Substitutions in a nanobody against a glutaredoxin domain-containing protein

The target is a glutaredoxin domain-containing protein from an Actinomycetes bacterium.

Target sequence: MNNNYYIDSIILENCPYSIKAENLLKKHNIPINIITVDHDNKHKYKTSQINSFPQLYLKNKLKKDSLLLGGYDDLNYVFTKFKNKQITNKNITQFMNKYKWAKKPTLRLIQLINNNIYE

Starting nanobody sequence: QVQLQESGGGLVQAGGSLRLSCAASGGTFSRYAMGWFRQAPGKEREFVAASNFDGVLTYYADSVRGRFTISRDNAKNTVYLEMNSLKPEDTAVYYCAASRYLRDRDPRASDVRFWGQGTQVTVSS

Computed backbone of the complex, before any changes:
Amino acid sequence: MNNNYYIDSIILENCPYSIKAENLLKKHNIPINIITVDHDNKHKYKTSQINSFPQLYLKNKLKKDSLLLGGYDDLNYVFTKFKNKQITNKNITQFMNKYKWAKKPTLRLIQLINNNIYE
Amino acid sequence: QVQLQESGGGLVQAGGSLRLSCAASGGTFSRYAMGWFRQAPGKEREFVAASNFDGVLTYYADSVRGRFTISRDNAKNTVYLEMNSLKPEDTAVYYCAASRYLRDRDPRASDVRFWGQGTQVTVSS
């Protein structure tokens, strides 16, 4: 189940926060697909929900849907709150209220960042 | 402890075709982006093709685009490289590669976690 998730990372070329996000994910052995956007094309990735880089998505290999996580600060906050921490329903609920995420994708993200990849 | 075993290399005339296979064992194949690199004598190992974790997205070096096709079968833990319209400059040792990190631009050998032992492809003129 947890093997079905990875992070899709849409980065801006030479962006320090895109580099920071990549390094954080690599440090924790999180599977990443990186799509690089030129400065000339950055306007094509502006949406009502995110207009900066990196744009990080939680993806399921078996489904088409995805969850927008946000940028580097959002990713870092998830790690700060949940990597190697005691996970309680109170902490999960507080986090979900802040980000307006559904419970199931939130739990899958927490599992992804806390699971060691055996091999 | 993923182990990668290439097969299908050999000698072929220019304009010919070969199909390389790479069987993976000893780990969870579906957690890796899979790809092929190649190394000609006296040159650094260079990217050829890659397939993302679900096989939907594929990336190719410009020198092989339109001639080579990568595919993967997660049920068989195998990645394939179909090579058509082969040229003498395609002569190299071809390496299967597994990585947790896939890039659409400038895929890096340094991102590769596991390498196969390589299979020789020789294209005669």

All structures and outcomes here are computed predictions, not measurements.

Trial 1 makes R31W in CDR1 and L102W in CDR3 of the starting nanobody, the initial reference. Arg31 hydrogen-bonds to target Asn3, and Leu102 pairs its backbone with target Ile32 and Ile34. The variant comes out ahead in the prediction and becomes the reference. Trp31 lies against target Asn3 and Ile117, while Trp102 keeps the pairing and adds contact with target Asn33 and Ile35. Extra buried surface may help, though neither substitution can be credited alone.

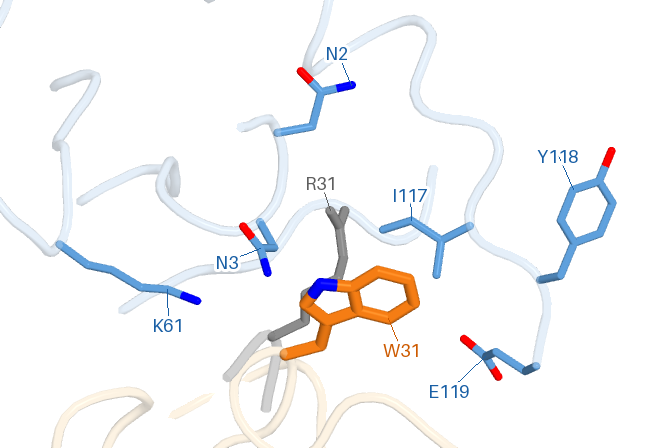
R31W near target Asn3 and Ile117, with the old side chain gray, the new one orange and target residues blue. Throughout, dashed lines are the polar contacts of just the one model drawn; a bond that most other predictions lack is treated as absent in the text.

Trial 2, W102V, shrinks the tryptophan resting on target Asn33 and Ile35. It scores above the reference and is carried forward. Val102 gives up Ile35 but keeps the backbone bonds, and binder Asp54 and Tyr59 regain contacts lost in trial 1. A beta-branched residue probably suits this strand-like pairing and crowds its neighbors less.

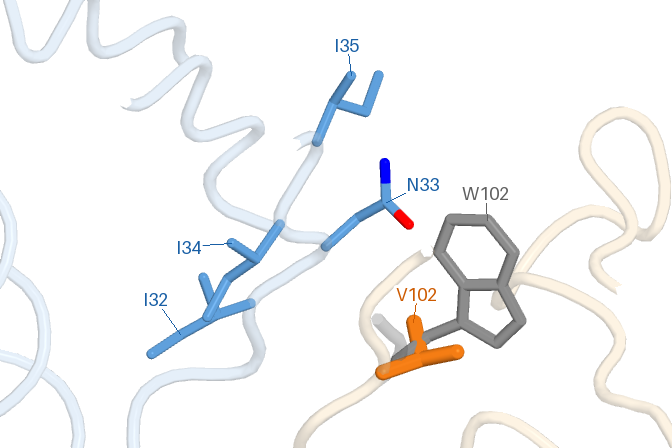
W102V beside target Ile32, Asn33, Ile34 and Ile35.

In trial 3, Y59D replaces a CDR2 tyrosine that hydrogen-bonds to target Asn33. The substitution is predicted to weaken binding greatly. Asp59 makes no lasting target contact. Since trial 1 gains despite losing the same bond, the missing ring or new charge is the likelier cause.

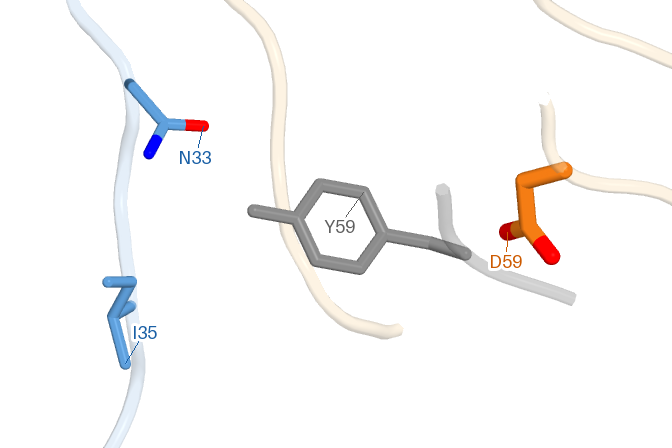
Y59D with target Asn33 and Ile35.

Trial 4 combines N52I in CDR2 with Y101E in CDR3. Asn52 hydrogen-bonds to target Tyr6, while Tyr101 lies against target Lys26 and Ile32 and bonds to Asn29 and the Lys26 backbone. The pair scores far below the reference. The nanobody can no longer be placed reliably, so new contacts are unknown. Losing a polar bond or putting charge beside an isoleucine could each be costly.

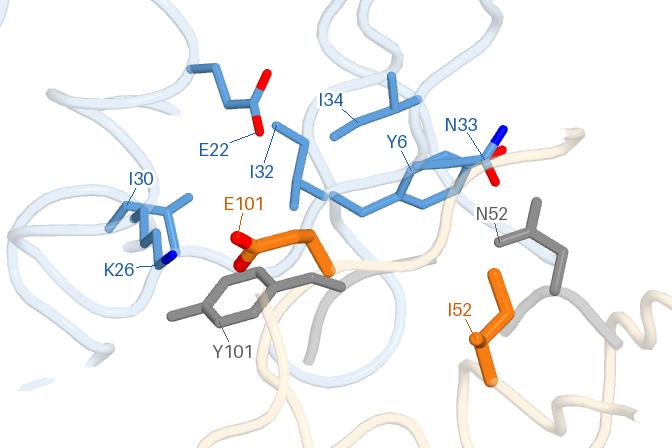
N52I and Y101E among target Tyr6, Lys26, Ile32 and Asn33.

Trial 5 makes Y32N in CDR1 and D111Y in CDR3. Tyr32 grazes target Tyr118 and Glu119, and Asp111 forms a salt bridge with target Lys26. This variant falls far behind in the prediction. Neither new residue holds a contact. The broken bridge is a plausible cause, but Tyr32 might also support the binder's loops.

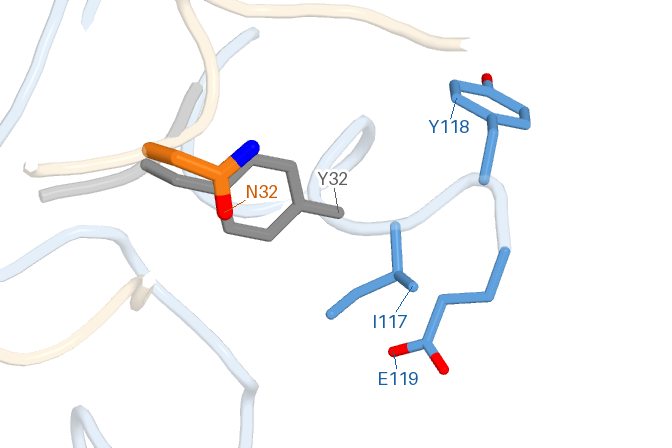
Y32N near target Ile117, Tyr118 and Glu119.

Trial 6 changes two CDR3 arginines through R108P and R113T. Arg108 bridges to target Glu22 while sitting near the like-charged Lys26, and Arg113 bridges to target Glu119. The prediction is about level, and the reference stays. Neither replacement engages the target, which suggests that these salt bridges contribute little overall.

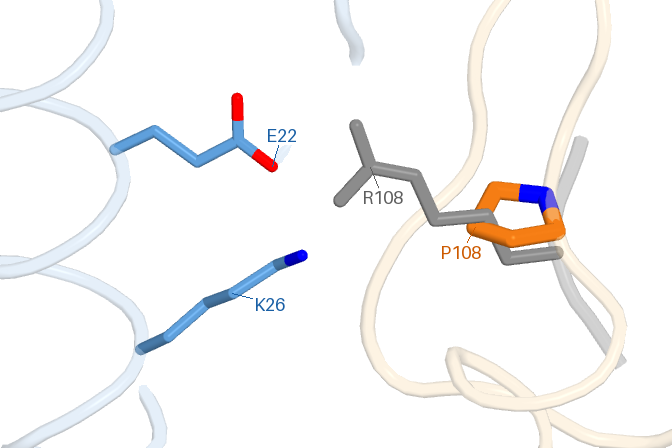
R108P with target Glu22 and Lys26.

Trial 7 pairs W31N with R100G. Trp31 touches target Asn3, Ile117 and Tyr118, while Arg100 in CDR3 rests on target Pro31 and bonds to the backbones of Asn29 and Ile32. Predicted binding weakens sharply. Asn31 only skims the surface, and Gly100 retains just the backbone bond to Ile32. Lost packing and a more flexible loop may both contribute.

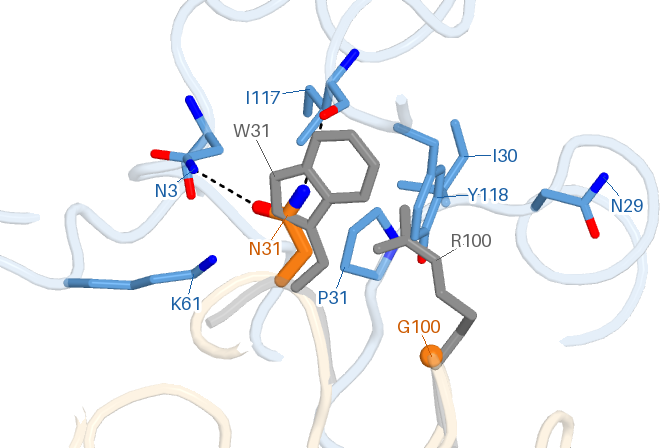
W31N and R100G near target Asn3, Asn29, Pro31 and Ile117.

Trial 8 makes V102W and D104E. Val102 pairs with the target strand and touches its Asn33, while Asp104, further along CDR3, contacts target Ile35 and hydrogen-bonds to Ile34 and Thr36. The result scores far below the reference. Backbone pairing survives, but Glu104 loses the bonds to Thr36. Trial 2 already favors valine over tryptophan, and glutamate's extra length may add to that cost.

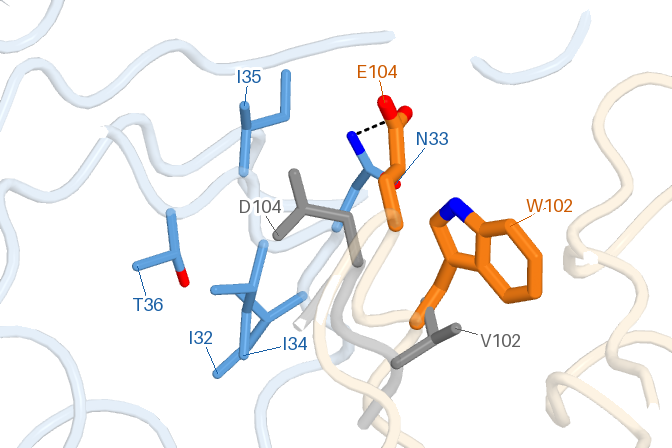
V102W and D104E along target Ile32 to Thr36.

In trial 9, R105N replaces a CDR3 arginine that touches target Thr36 and forms salt bridges with Glu13 and Asp38. It comes out behind in the prediction. Asn105 still reaches Thr36 but loses both bridges, so positive charge appears useful near these acids.

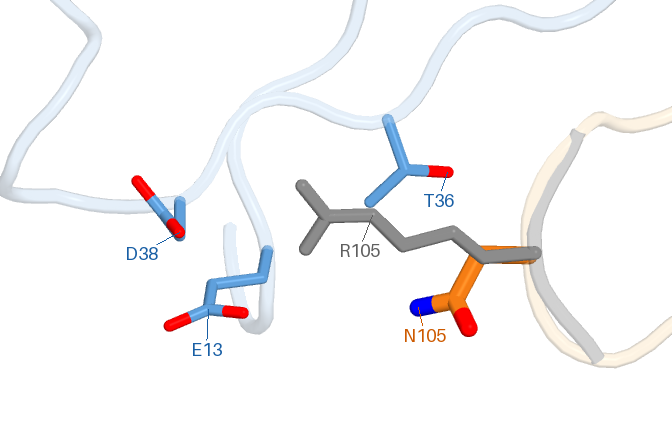
R105N with target Glu13, Thr36 and Asp38.

Trial 10 tries S30Y in CDR1, where the serine's backbone hydrogen-bonds to target Lys61. Predicted binding is essentially unchanged, and serine stays. Tyr30 makes the same bond, presumably because a main-chain contact depends little on the side chain.

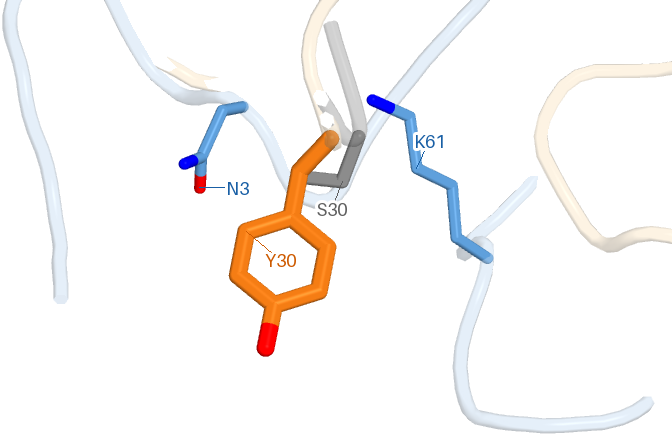
S30Y beside target Asn3 and Lys61.

Trial 11, W31I, exchanges the ring lying against target Asn3, Ile117 and Tyr118 for a branched chain. It scores on a par with the reference and is not kept. Ile31 still meets Asn3 and Ile117, so a smaller hydrophobic group seems sufficient.

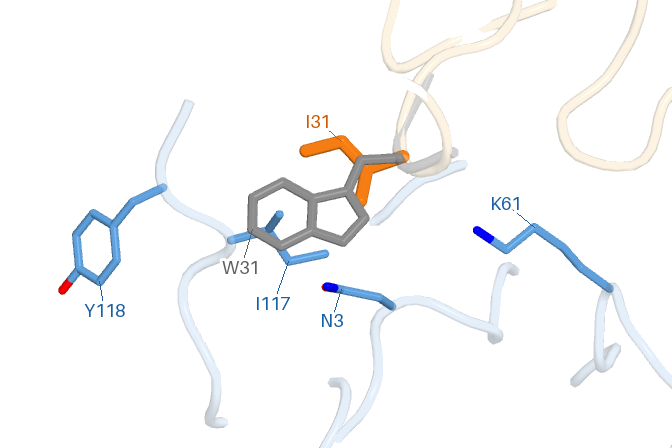
W31I with target Asn3, Ile117 and Tyr118.

Trial 12 joins W31F to R100L, altering the same tryptophan and the arginine that contacts target Asn29, Pro31 and Ile32. The prediction hardly moves, leaving the reference in place. Phe31 touches target Met1 and Asn3, while Leu100 rests on Asn29 and Pro31 and keeps the backbone bond. Nonpolar packing may make up for arginine's lost hydrogen bond.

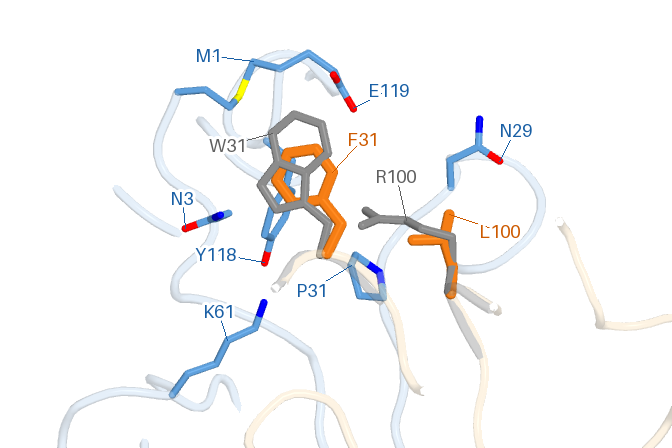
W31F and R100L near target Met1, Asn3, Asn29 and Pro31.

Trial 13 makes R100T alone, again at the arginine beside target Asn29 and Pro31. It is predicted to weaken binding. Thr100 keeps the backbone bond and touches Asn29 but not Pro31, which binder Trp31 now contacts. Threonine is probably too short to cover this patch as arginine and leucine do.

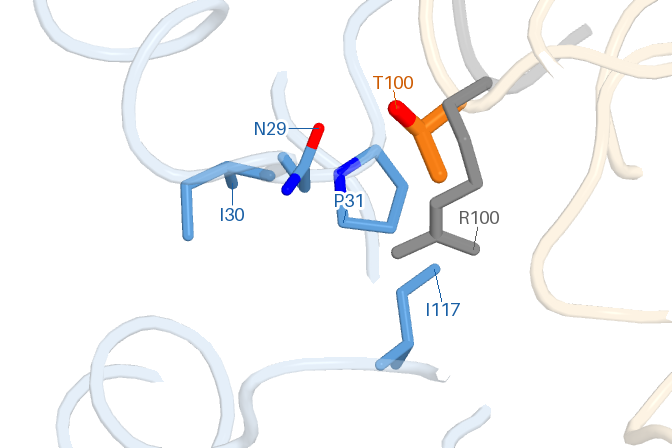
R100T with target Asn29, Ile30 and Pro31.

Trial 14 combines R100L with P107I in CDR3. Arg100 contacts target Asn29, Pro31 and Ile32, whereas Pro107 has no persistent target partner. The pair comes out ahead in the prediction and becomes the reference. Leu100 covers Asn29 and Pro31, Ile107 stays off the target, and binder Trp31 gains target Pro31 and Leu112. A tighter hydrophobic cluster may help. However, R100L brings no gain alongside W31F, so retaining Trp31 or reshaping the loop through P107I could matter.

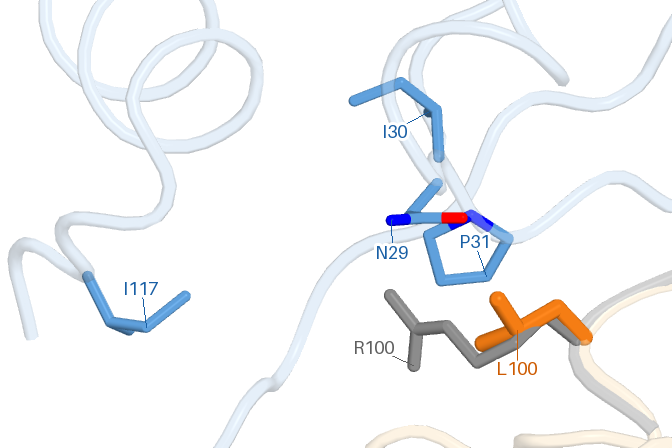
R100L beside target Asn29, Pro31 and Ile117.

Trial 15 makes F53Y and D104Y. Phe53 in CDR2 nestles among target Tyr6, Pro31, Ile32, Asn33 and Lys61, and Asp104 bonds to target Ile34 and Thr36. The variant scores far below the reference, and no dependable binding arrangement emerges. A hydroxyl may fit poorly in the snug site at 53, or a large ring may disrupt the bonds at 104.

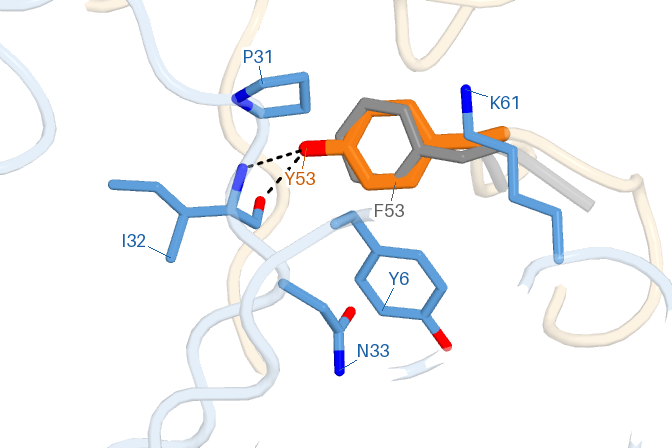
F53Y among target Tyr6, Pro31, Ile32, Asn33 and Lys61.

In trial 16, Y101S removes the ring that lies against target Lys26 and Ile32 and bonds to the Lys26 backbone. It falls behind in the prediction. Ser101 only brushes those residues, suggesting that a hydroxyl needs the ring's reach and surface to be useful here.

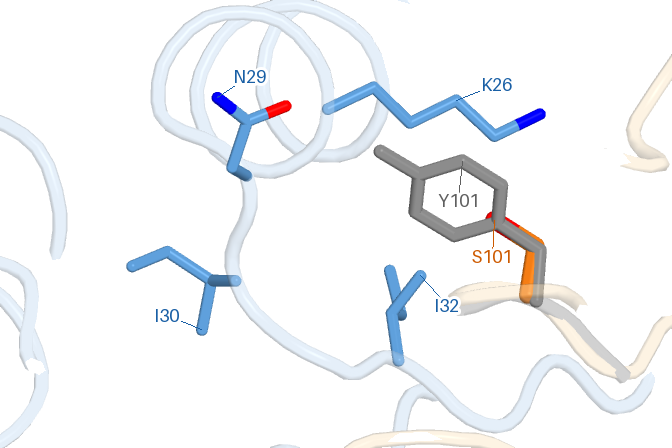
Y101S with target Lys26 and Ile32.

Trial 17 couples F53Y with Y101P, changing the rings that contact target Tyr6 and Lys26, respectively, and share Ile32. The pair is predicted to weaken binding greatly, and the modelled placement is too uncertain to read. Proline removes a ring contact and may distort the paired backbone. F53Y also features in trial 15 but is never tested alone, so its part is unresolved.

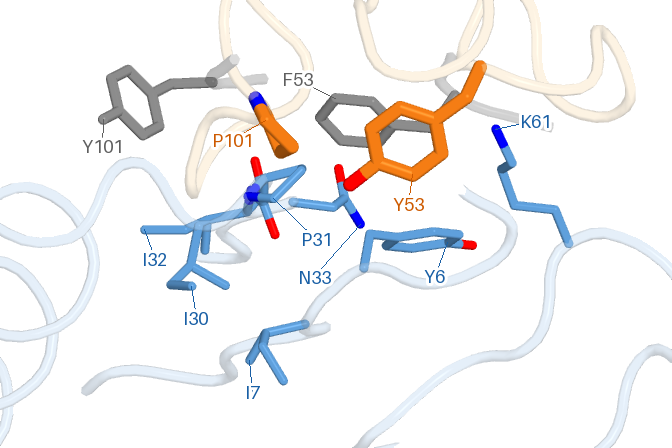
F53Y and Y101P laid onto the reference pose, near target Tyr6, Pro31, Ile32 and Lys61.

Trial 18 makes T28N in CDR1, where threonine lightly touches target Met1. It scores about even with the reference and is not adopted. Asn28 meets target Ile117 instead, a peripheral contact that apparently adds little.

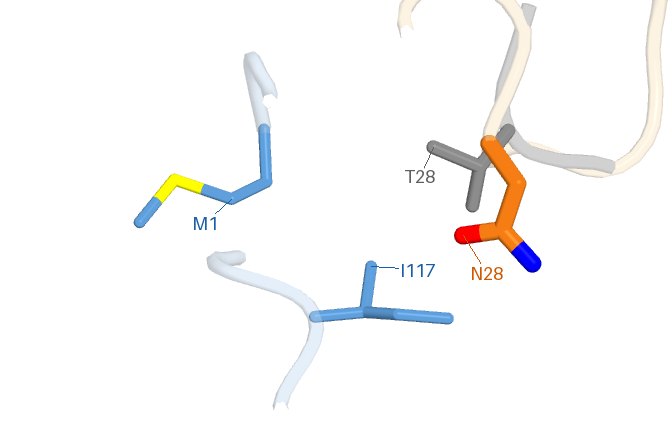
T28N with target Met1 and Ile117.

The best design is the reference from trial 14. It carries R31W, R100L, L102V and P107I, scores far above the start, and has a confidently predicted interface.

Final nanobody sequence: QVQLQESGGGLVQAGGSLRLSCAASGGTFSWYAMGWFRQAPGKEREFVAASNFDGVLTYYADSVRGRFTISRDNAKNTVYLEMNSLKPEDTAVYYCAASLYVRDRDIRASDVRFWGQGTQVTVSS

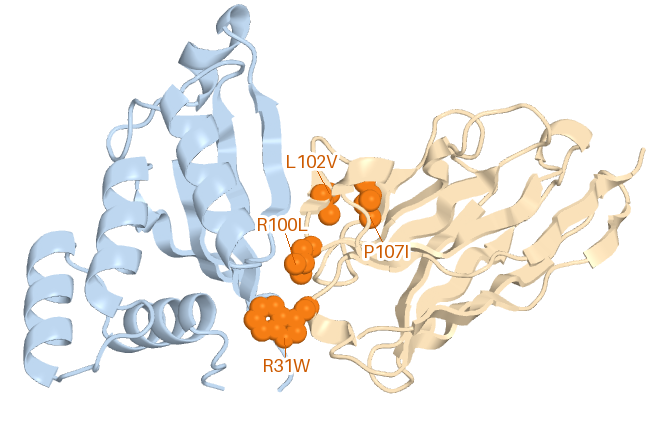
The final complex, with the target pale blue, the binder pale orange and side chains that differ from the start as orange spheres.

The predictions favor a CDR3 whose backbone at positions 100, 102 and 104 pairs with target Ile32 and Ile34. Along that stretch they prefer leucine or arginine at 100 to reach target Pro31, tyrosine at 101 against target Lys26, compact valine at 102, and probably aspartate at 104 for target Thr36. Beside it, they favor a hydrophobic binder residue at 31, with Phe53 and Tyr59 retained. The best design also keeps salt bridges from Arg103 to target Glu22 and from Asp111 to target Lys26, though neither is tested alone. Arginine is preferred over asparagine at 105, even though its bridges are not among the final contacts.

Binder positions 28, 30, 108 and 113 appear tolerant. The predictions argue against short side chains at 100 and 101 and aspartate at 59 and, less certainly because the substitutions come in pairs, against a small polar residue at 31, larger residues at 104, or glutamate or proline at 101.